# Designing a minibinder against a YbgC/FadM family thioesterase

The target is a YbgC/FadM family acyl-CoA thioesterase from Sphingomonadales, and the binder is a 75-residue miniprotein. The site consists of an exposed strand edge on the target and the helical surface beside it. All structures and binding outcomes here come from computation, and none has been measured.

Target sequence: MTDPVPNDPDRPYAGRIVDNEHRFAVRVYYEDTDAGGVVYHARYLAFFERARSDMLALVGADHIATLATEGSAYVVSEAELKYRRPARLGEALLVVSTVERIRGAGVVVHQRVMRDDDVVVEGRVTVVFVGPDGRPRRQPEAWITAFKALSGGAEARR

Starting design: GDDDDDDEYEKKVEIELPLPGGKIKIKVKLELVGYRFNLEKAIEFALEILRLNRRVLGRDYSREEVAKIIKVRFN

Here is the predicted structure of the unmutated complex.
């Protein structure tokens, strides 16, 4: 059974991979916004993180099990974000993610928060795989292989 | 004090968090248009990144702790 599991209203939402893009919908709730109903600048990091976690789950990269058994986890070491437009309470957003660069211990993920066809925030997030001592550690080879399949339209354009 | 109101142009912000122990240094670059972005907002941003990394850091950081270590450059 290798097909994606369809979303079930009694289970947490899972995104989907379309071509080389991971797509993950989020709704803006009160907790995401300031008193004026505008999404906090830093909250987009949480939207990006949820999308990255869903992407890992979809490709079989069980990073939660790896944390539990080995103490290894990803650290956000760098982030570059461009804020184009605000998002507001109640809006439906789509996080679109591709893998831009793969290193032995690190990955640069290109992520956009979309509202319909408009870019709300565009970012590049660098994550580094580290062991329990906090030092960089080579990512599992199966995960590196899976990330290559998500290398943003480059595979589609070769 | 209060910042002046000339934040109507594109603003670039660089944030660095040189964490105690020296093993992790977090770097962030933001580009914003038409926004007020001050030290208080930079601290809030840093707190979120630290929260996302808390499993590796083994702790949460207070606003006061972040305020003591954060380095912010406004352009």
């Amino acid at each position: 059974m290798t097909d994606p599991v369809p979303n079930d209203p009694d289970r947490p939402y899972a995104g989907r991979i379309v071509d080389n893009e991971h797509r993950f919908a989020v709704r803006v709730y009160y907790e995401d916004t300031d008193a004026g109903g505008v999404v906090y600048h830093a909250r987009y990091l949480a939207f990006f993180e949820r999308a990255r976690s869903d992407m890992l789950a979809l490709v079989g990269a069980d990073h939660i099990a790896t944390l539990a058994t080995e103490g290894s986890a990803y650290v956000v070491s760098e982030a570059e974000l461009k804020y184009r437009r605000p998002a507001r309470l109640g809006e439906a957003l789509l996080v679109v993610s591709t893998v831009e660069r793969i290193r032995g211990a690190g990955v640069v993920v290109h992520q956009r928060v979309m509202r319909d066809d408009d870019v709300v925030v565009e970012g590049r997030v660098t994550v580094v795989f580290v062991g329990p001592d906090g030092r960089p550690r080579r990512q599992p080879e199966a995960w590196i292989t899976a990330f290559k399949a998500l290398s943003g339209g480059a595979e589609a354009r070769r | 004090g209060d910042d002046d109101d000339d934040d109507e142009y594109e603003k670039k912000v660089e944030i660095e968090l040189p964490l105690p122990g020296g093993k992790i240094k977090i770097k962030v670059k933001l580009e914003l248009v038409g926004y007020r972005f001050n030290l208080e907002k930079a601290i809030e941003f840093a707190l979120e990144i630290l929260r996302l990394n808390r499993r590796v850091l083994g702790r949460d950081y207070s606003r006061e702790e972040v305020a003591k270590i954060i380095k912010v450059r406004f352009n």

In the starting model, the binder's second strand pairs with the target's backbone at S77, A79, L81 and Y83. The binder's second helix lies across target H41, A42, L45 and E49 and reaches V75, V76, L67 and V130. Each candidate is made from the working design, the best so far, and compared with it. Substitutions always refer to the binder.

Candidate 1. L52I, in the second helix, ranks about level with the working design. Isoleucine rests against target L45 and E49 just as leucine does, and small packing gains appear elsewhere, at target A73, V75 and V76. The two equally sized hydrophobic side chains appear interchangeable here, and the starting design stays.

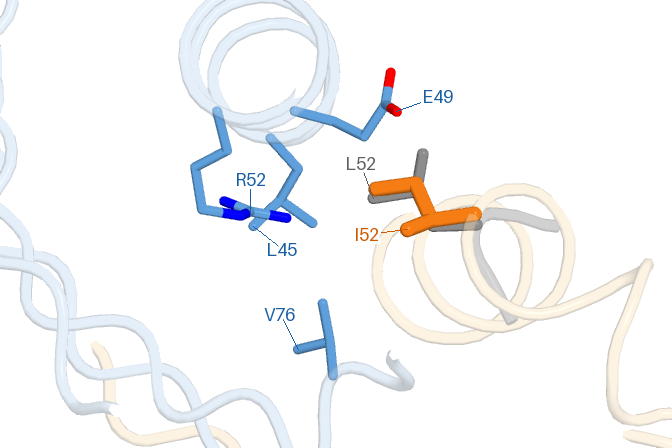
L52I beside target L45, E49, R52 and V76, with the old side chain in gray, the new one in orange and target residues in blue. These views use one predicted model apiece and draw its polar contacts as dashes; some don't hold up in repeat predictions, and the text doesn't count them.

Candidate 2. E31Q, in the pairing strand, leaves the ranking essentially unchanged. Glutamine keeps the backbone hydrogen bonds to target L81 and Y83 and still lies against target K82. Those bonds need no side-chain charge, which probably explains the tolerance. The substitution is not kept.

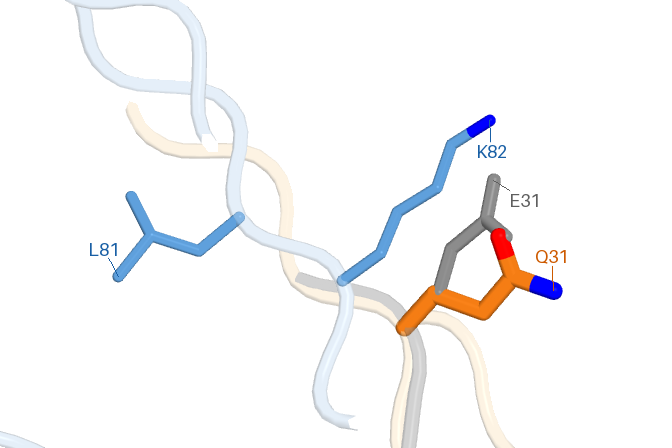
E31Q with target L81 and K82.

Candidate 3. L30W and V33I, both in the pairing strand, give a comparable predicted binder. Binder L30 only grazes target L81 and Y83, and the much larger tryptophan merely grazes Y83. Position 33 loses its faint contact with that tyrosine. The pairing also rearranges, with binder K25 taking up backbone bonds to target S77 and A79 as K27 and K29 give up some of theirs. The extra bulk finds little to touch, and neither substitution is retained.

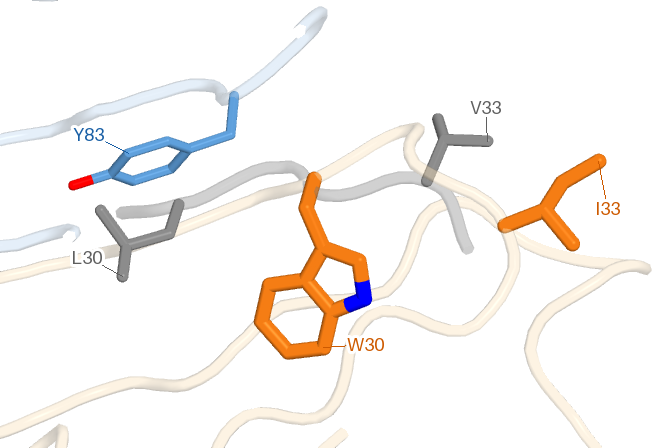
L30W and V33I near target Y83, with the old binder laid onto the new pose.

Candidate 4. With Y35L in the loop after the strand and K41L in the second helix, the design ranks lower. Leucine 35 still meets target H41, and position 41 only brushes that histidine before and after. Binder E31 gains a salt bridge to target K82, but binder F37 loses target H41 and binder F45 loses target L81. Two leucines in place of residues with polar groups may suit this edge poorly, though their effects cannot be separated. Both are dropped.

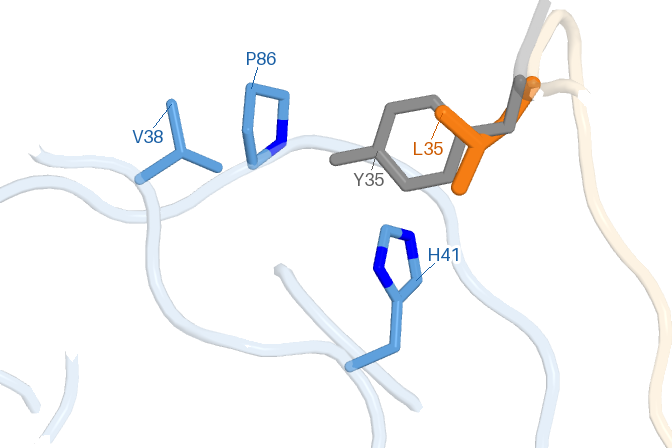
Y35L with target V38, H41 and P86.

Candidate 5. F45I and I49M, a turn apart in the second helix, make a better predicted binder. The phenylalanine spans target H41, A42, L45 and L81, whereas isoleucine touches only A42. Methionine keeps position 49's contact with target L45 and extends to V76 and A79. Binder E48 and L52 lose some packing, but the strand engages further: binder L30 meets target L81, V33 forms a backbone bond to target Y83, and loop residue Y35 reaches target R85. A smaller side chain at 45 and a longer, flexible one at 49 may let helix and strand settle together, but neither is tested alone. This becomes the working design.

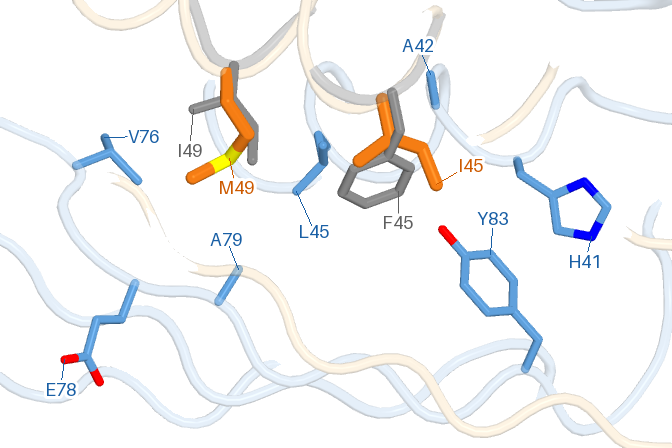
F45I and I49M among target H41, A42, L45, V76, E78, A79 and Y83.

Candidate 6. L52I, now on the new working design, ranks much the same. Leucine leans on target E49, while isoleucine also reaches L45 and V76, and binder I45 picks up target H41 and L45. The added contact brings no predicted benefit, so leucine stays.

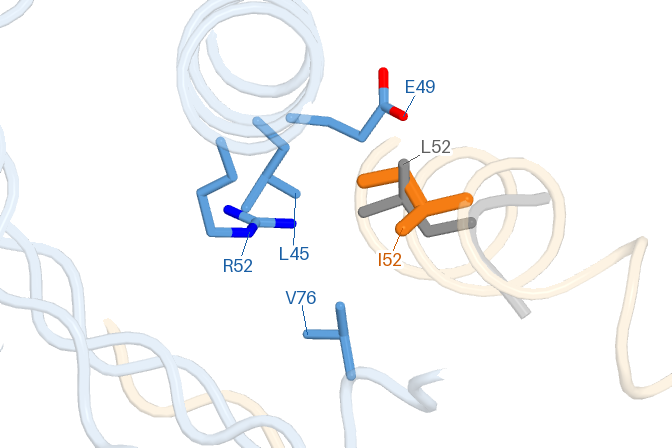
L52I with target L45, E49, R52 and V76.

Candidate 7. I26L, near the start of the pairing strand, makes no appreciable difference to the ranking. Either side chain only skims target V76 and S77, so moving the branch point presumably changes little at the interface. The working design is unchanged.

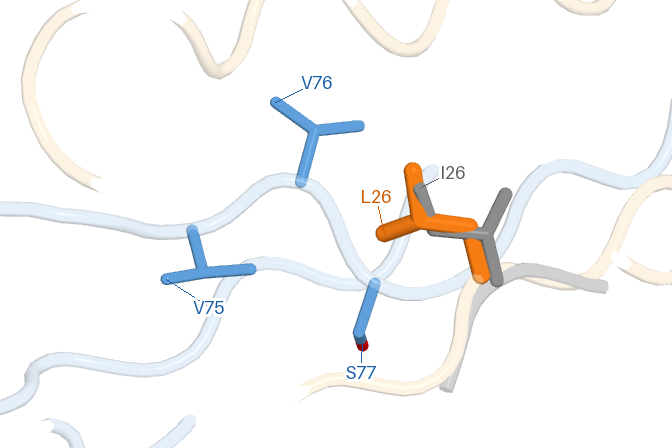
I26L beside target V75, V76 and S77.

Candidate 8. E31N with I45K is a far poorer predicted binder. Asparagine keeps the backbone bond to target L81 and the contact with K82 but loses the bond to Y83, and binder V28 leaves target A79. Lysine 45 goes beyond isoleucine's contact with target A42, touching H41 and Y83 and hydrogen bonding to the backbone of the first and to the second. Those bonds may not repay the cost of partly burying a charge, although the weakened strand pairing could also contribute. Neither substitution is kept.

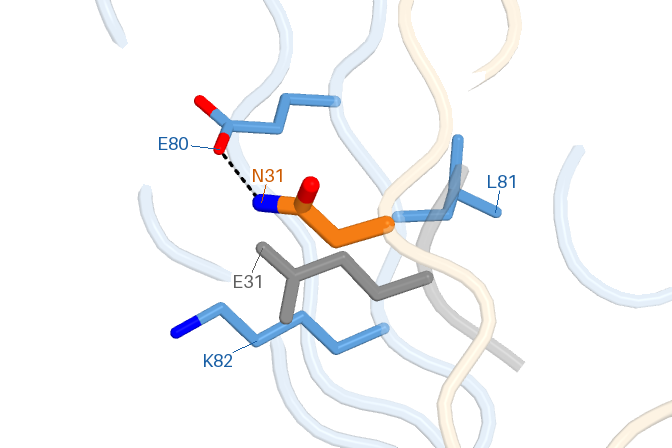
E31N with target E80, L81 and K82.

Candidate 9. I45Y and R55F, both in the second helix, rank lower. Tyrosine spreads from target A42 to H41, L45 and Y83, hydrogen bonding to the last, and phenylalanine sits firmly against target L67, which arginine only brushes. New contacts also form at target E78. However, binder V28 loses target A79, V33 loses its backbone bond to target Y83, and Y35 loses target R85. The last two are contacts that appeared when F45 was replaced, suggesting that a ring at 45 crowds the strand pairing, though R55F may share the blame. The pair is discarded.

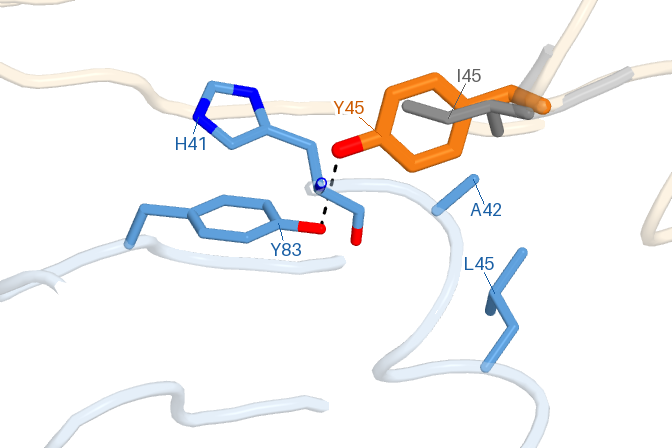
I45Y with target H41, A42, L45 and Y83.

Candidate 10. E44Y, in the second helix, is neither a better nor a poorer predicted binder. Glutamate has only glancing contact with target Y40 and A42, and tyrosine only with A42. The position seems too peripheral to make use of a ring, and glutamate stays.

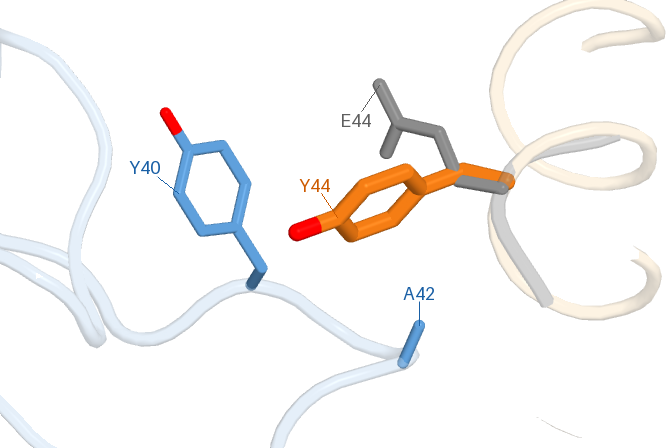
E44Y near target Y40 and A42.

Candidate 11. Combining E44S with L52I again leaves the ranking about level. Serine just skims target A42, isoleucine again adds target L45 and V76 to leucine's contact with E49, and binder E48 regains target A42. Position 44 thus appears to accept acidic, aromatic and small side chains alike. Neither substitution is carried forward.

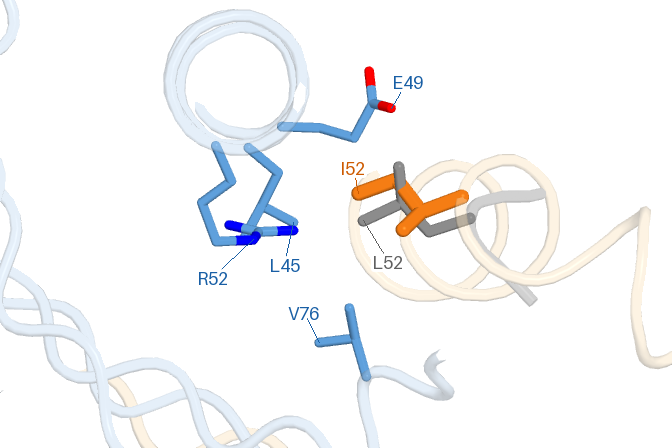
L52I among target L45, E49, R52 and V76.

Candidate 12. V28L and E31D, both in the pairing strand, yield a poorer predicted binder. Position 28 moves from target A79 to L81 and Y83. Aspartate keeps target K82 and the backbone bond to Y83 but loses the bond to L81. Binder Y35 comes away from target Y83 and R85, while the helix gains a little packing at target H41 and L45. The strand appears to have slid along its partner, perhaps to accommodate the larger leucine. Both substitutions are dropped.

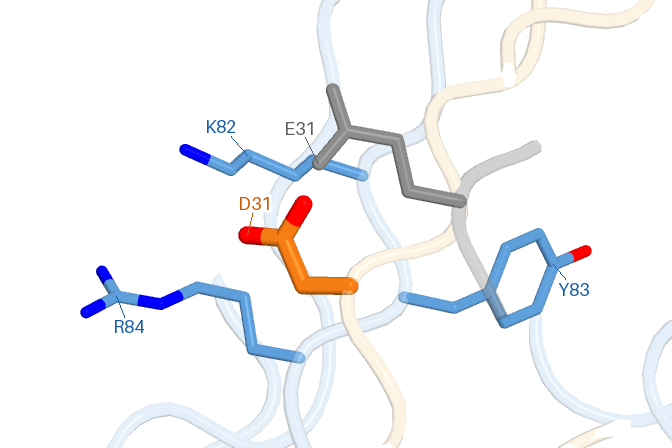
E31D with target K82, Y83 and R84, with the old binder laid onto the new pose.

Candidate 13. K41R, in the second helix, ranks on a par with the working design. Lysine lies against target H41, and arginine adds contact with target Y40 and a salt bridge to target D34. Binder I45 also reaches target H41. Salt bridges at the rim of an interface often gain little over hydration, which may be the case here. Lysine stays.

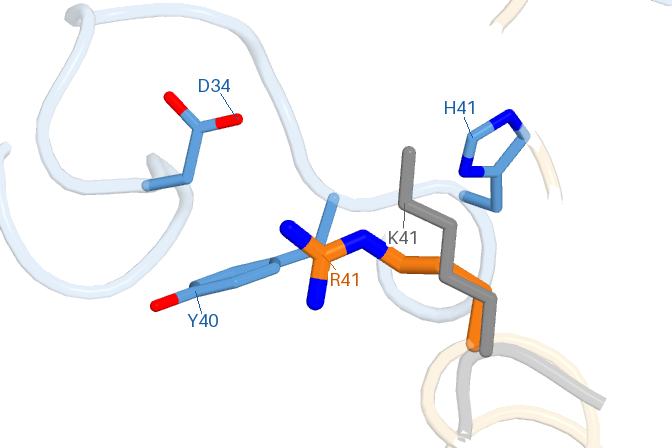
K41R with target D34, Y40 and H41.

Candidate 14. I26L together with M49R ranks far lower. The complex cannot be modelled reliably, so there are no new contacts to interpret. Because I26L alone makes little difference, arginine is the likely cause. Methionine 49 nestles among target L45, V76 and A79, a nonpolar patch that offers little to a charged group. The working design stands.

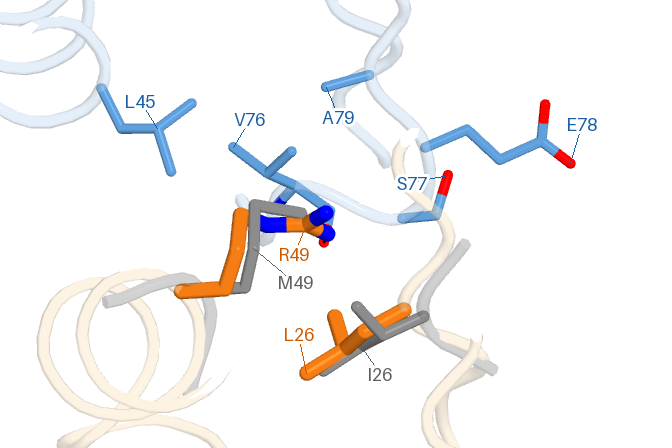
M49R and I26L with target L45, V76, S77, E78 and A79.

Candidate 15. The loop substitution Y35Q gives a better predicted binder. Tyrosine lies against target H41, Y83, R85 and P86 and hydrogen bonds to the backbone of R85. Glutamine trades all this for hydrogen bonds to target H41 and the backbone of Y83. Binder V33 gains contact with target R84, while K29 loses target E80. An amide can both donate and accept hydrogen bonds, and it may secure the end of the strand pairing in a way that neither tyrosine nor leucine can. This becomes the working design.

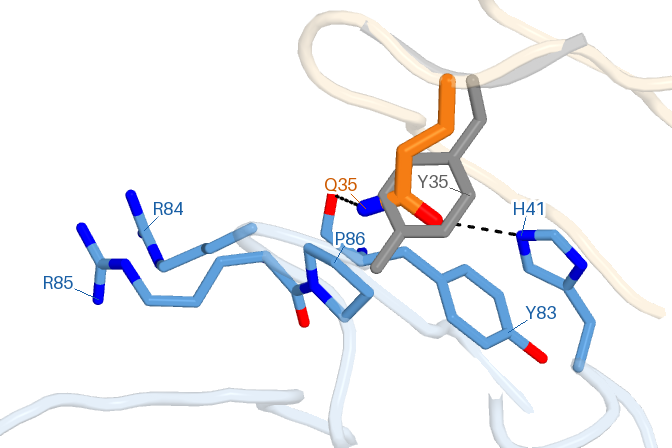
Y35Q with target H41, Y83, R84, R85 and P86.

Candidate 16. D7E, in the first helix, and E31D rank about even with the working design. Position 7 makes no lasting contact with the target in either form. Aspartate 31 loses the salt bridge that glutamate now makes with target K82, but it still touches that lysine and keeps the backbone bonds to L81 and Y83. Binder K29 regains target E80. The salt bridge seems dispensable while the pairing holds. Neither substitution is kept.

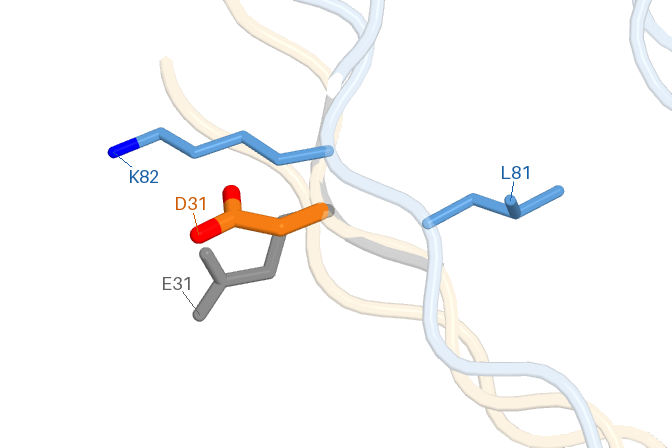
E31D beside target L81 and K82.

Candidate 17. With K25I, in the loop before the pairing strand, and E31D, the design ranks lower. Lysine 25 only grazes target S77, whereas isoleucine forms backbone bonds to S77 and A79. The strand shifts register: binder K27 moves to target E80 and L81, and V28 moves from target A79 to Y83. Aspartate 31 leaves target L81 and K82 for R84, keeping its bond to Y83. Since E31D is tolerated in candidate 16, the strand-favoring isoleucine may drive the shift, alone or with aspartate. Both are dropped.

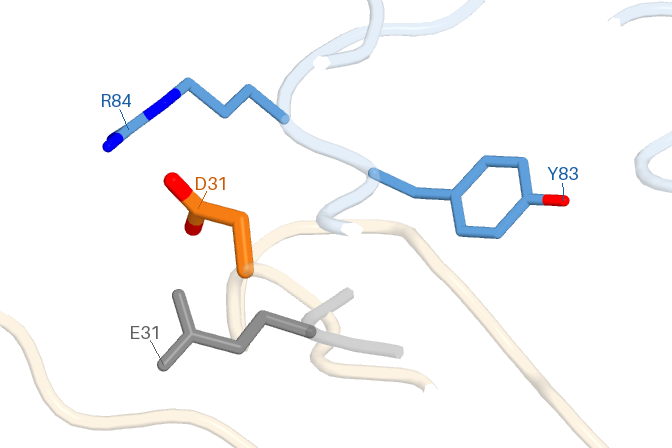
E31D with target Y83 and R84, with the old binder laid onto the new pose.

The best design overall is candidate 15, carrying Y35Q, F45I and I49M. It is a far better predicted binder than the starting design, and its interface is modelled with confidence.

Final design: GDDDDDDEYEKKVEIELPLPGGKIKIKVKLELVGQRFNLEKAIEIALEMLRLNRRVLGRDYSREEVAKIIKVRFN

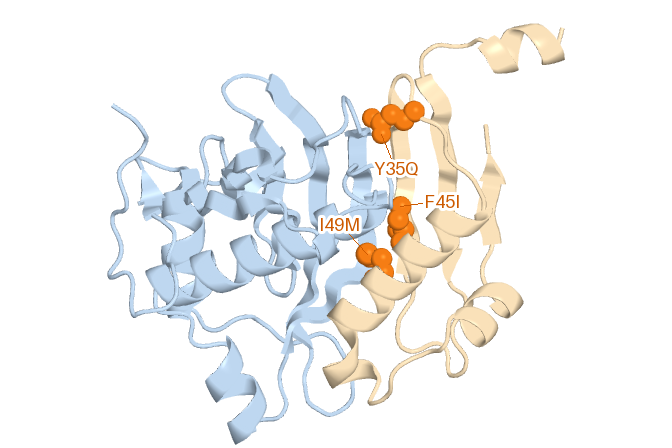
The whole final complex, with the target in pale blue, the binder in pale orange and the side chains that differ from the start as orange spheres.

The predictions favor a binder strand whose residues 27, 29, 31 and 33 pair with the target's backbone from S77 to Y83. That pairing appears to matter more than charge at binder position 31, and the candidates that slide the strand gain nothing or rank lower. At the strand's end, glutamine is favored at binder position 35, where it bonds to target H41 and Y83.

On the binder's helix, the favored combination is a compact hydrophobic side chain at 45, against target A42, and a long, flexible nonpolar one at 49, reaching target L45, V76 and A79. Binder L32 and F37 against target H41, N53 bonded to the backbone of target V76, and V56 against target V75 and V130 also carry the modelled interface, though none is varied. Binder positions 26, 44 and 52 tolerate the alternatives tried, and 41 accepts lysine or arginine. The predictions argue against positive charge at 45 or 49 and against an aromatic ring at 45, with the caution that each is seen only alongside another substitution. Extra contacts alone do not reliably improve predicted binding, especially when they come at the expense of the strand pairing.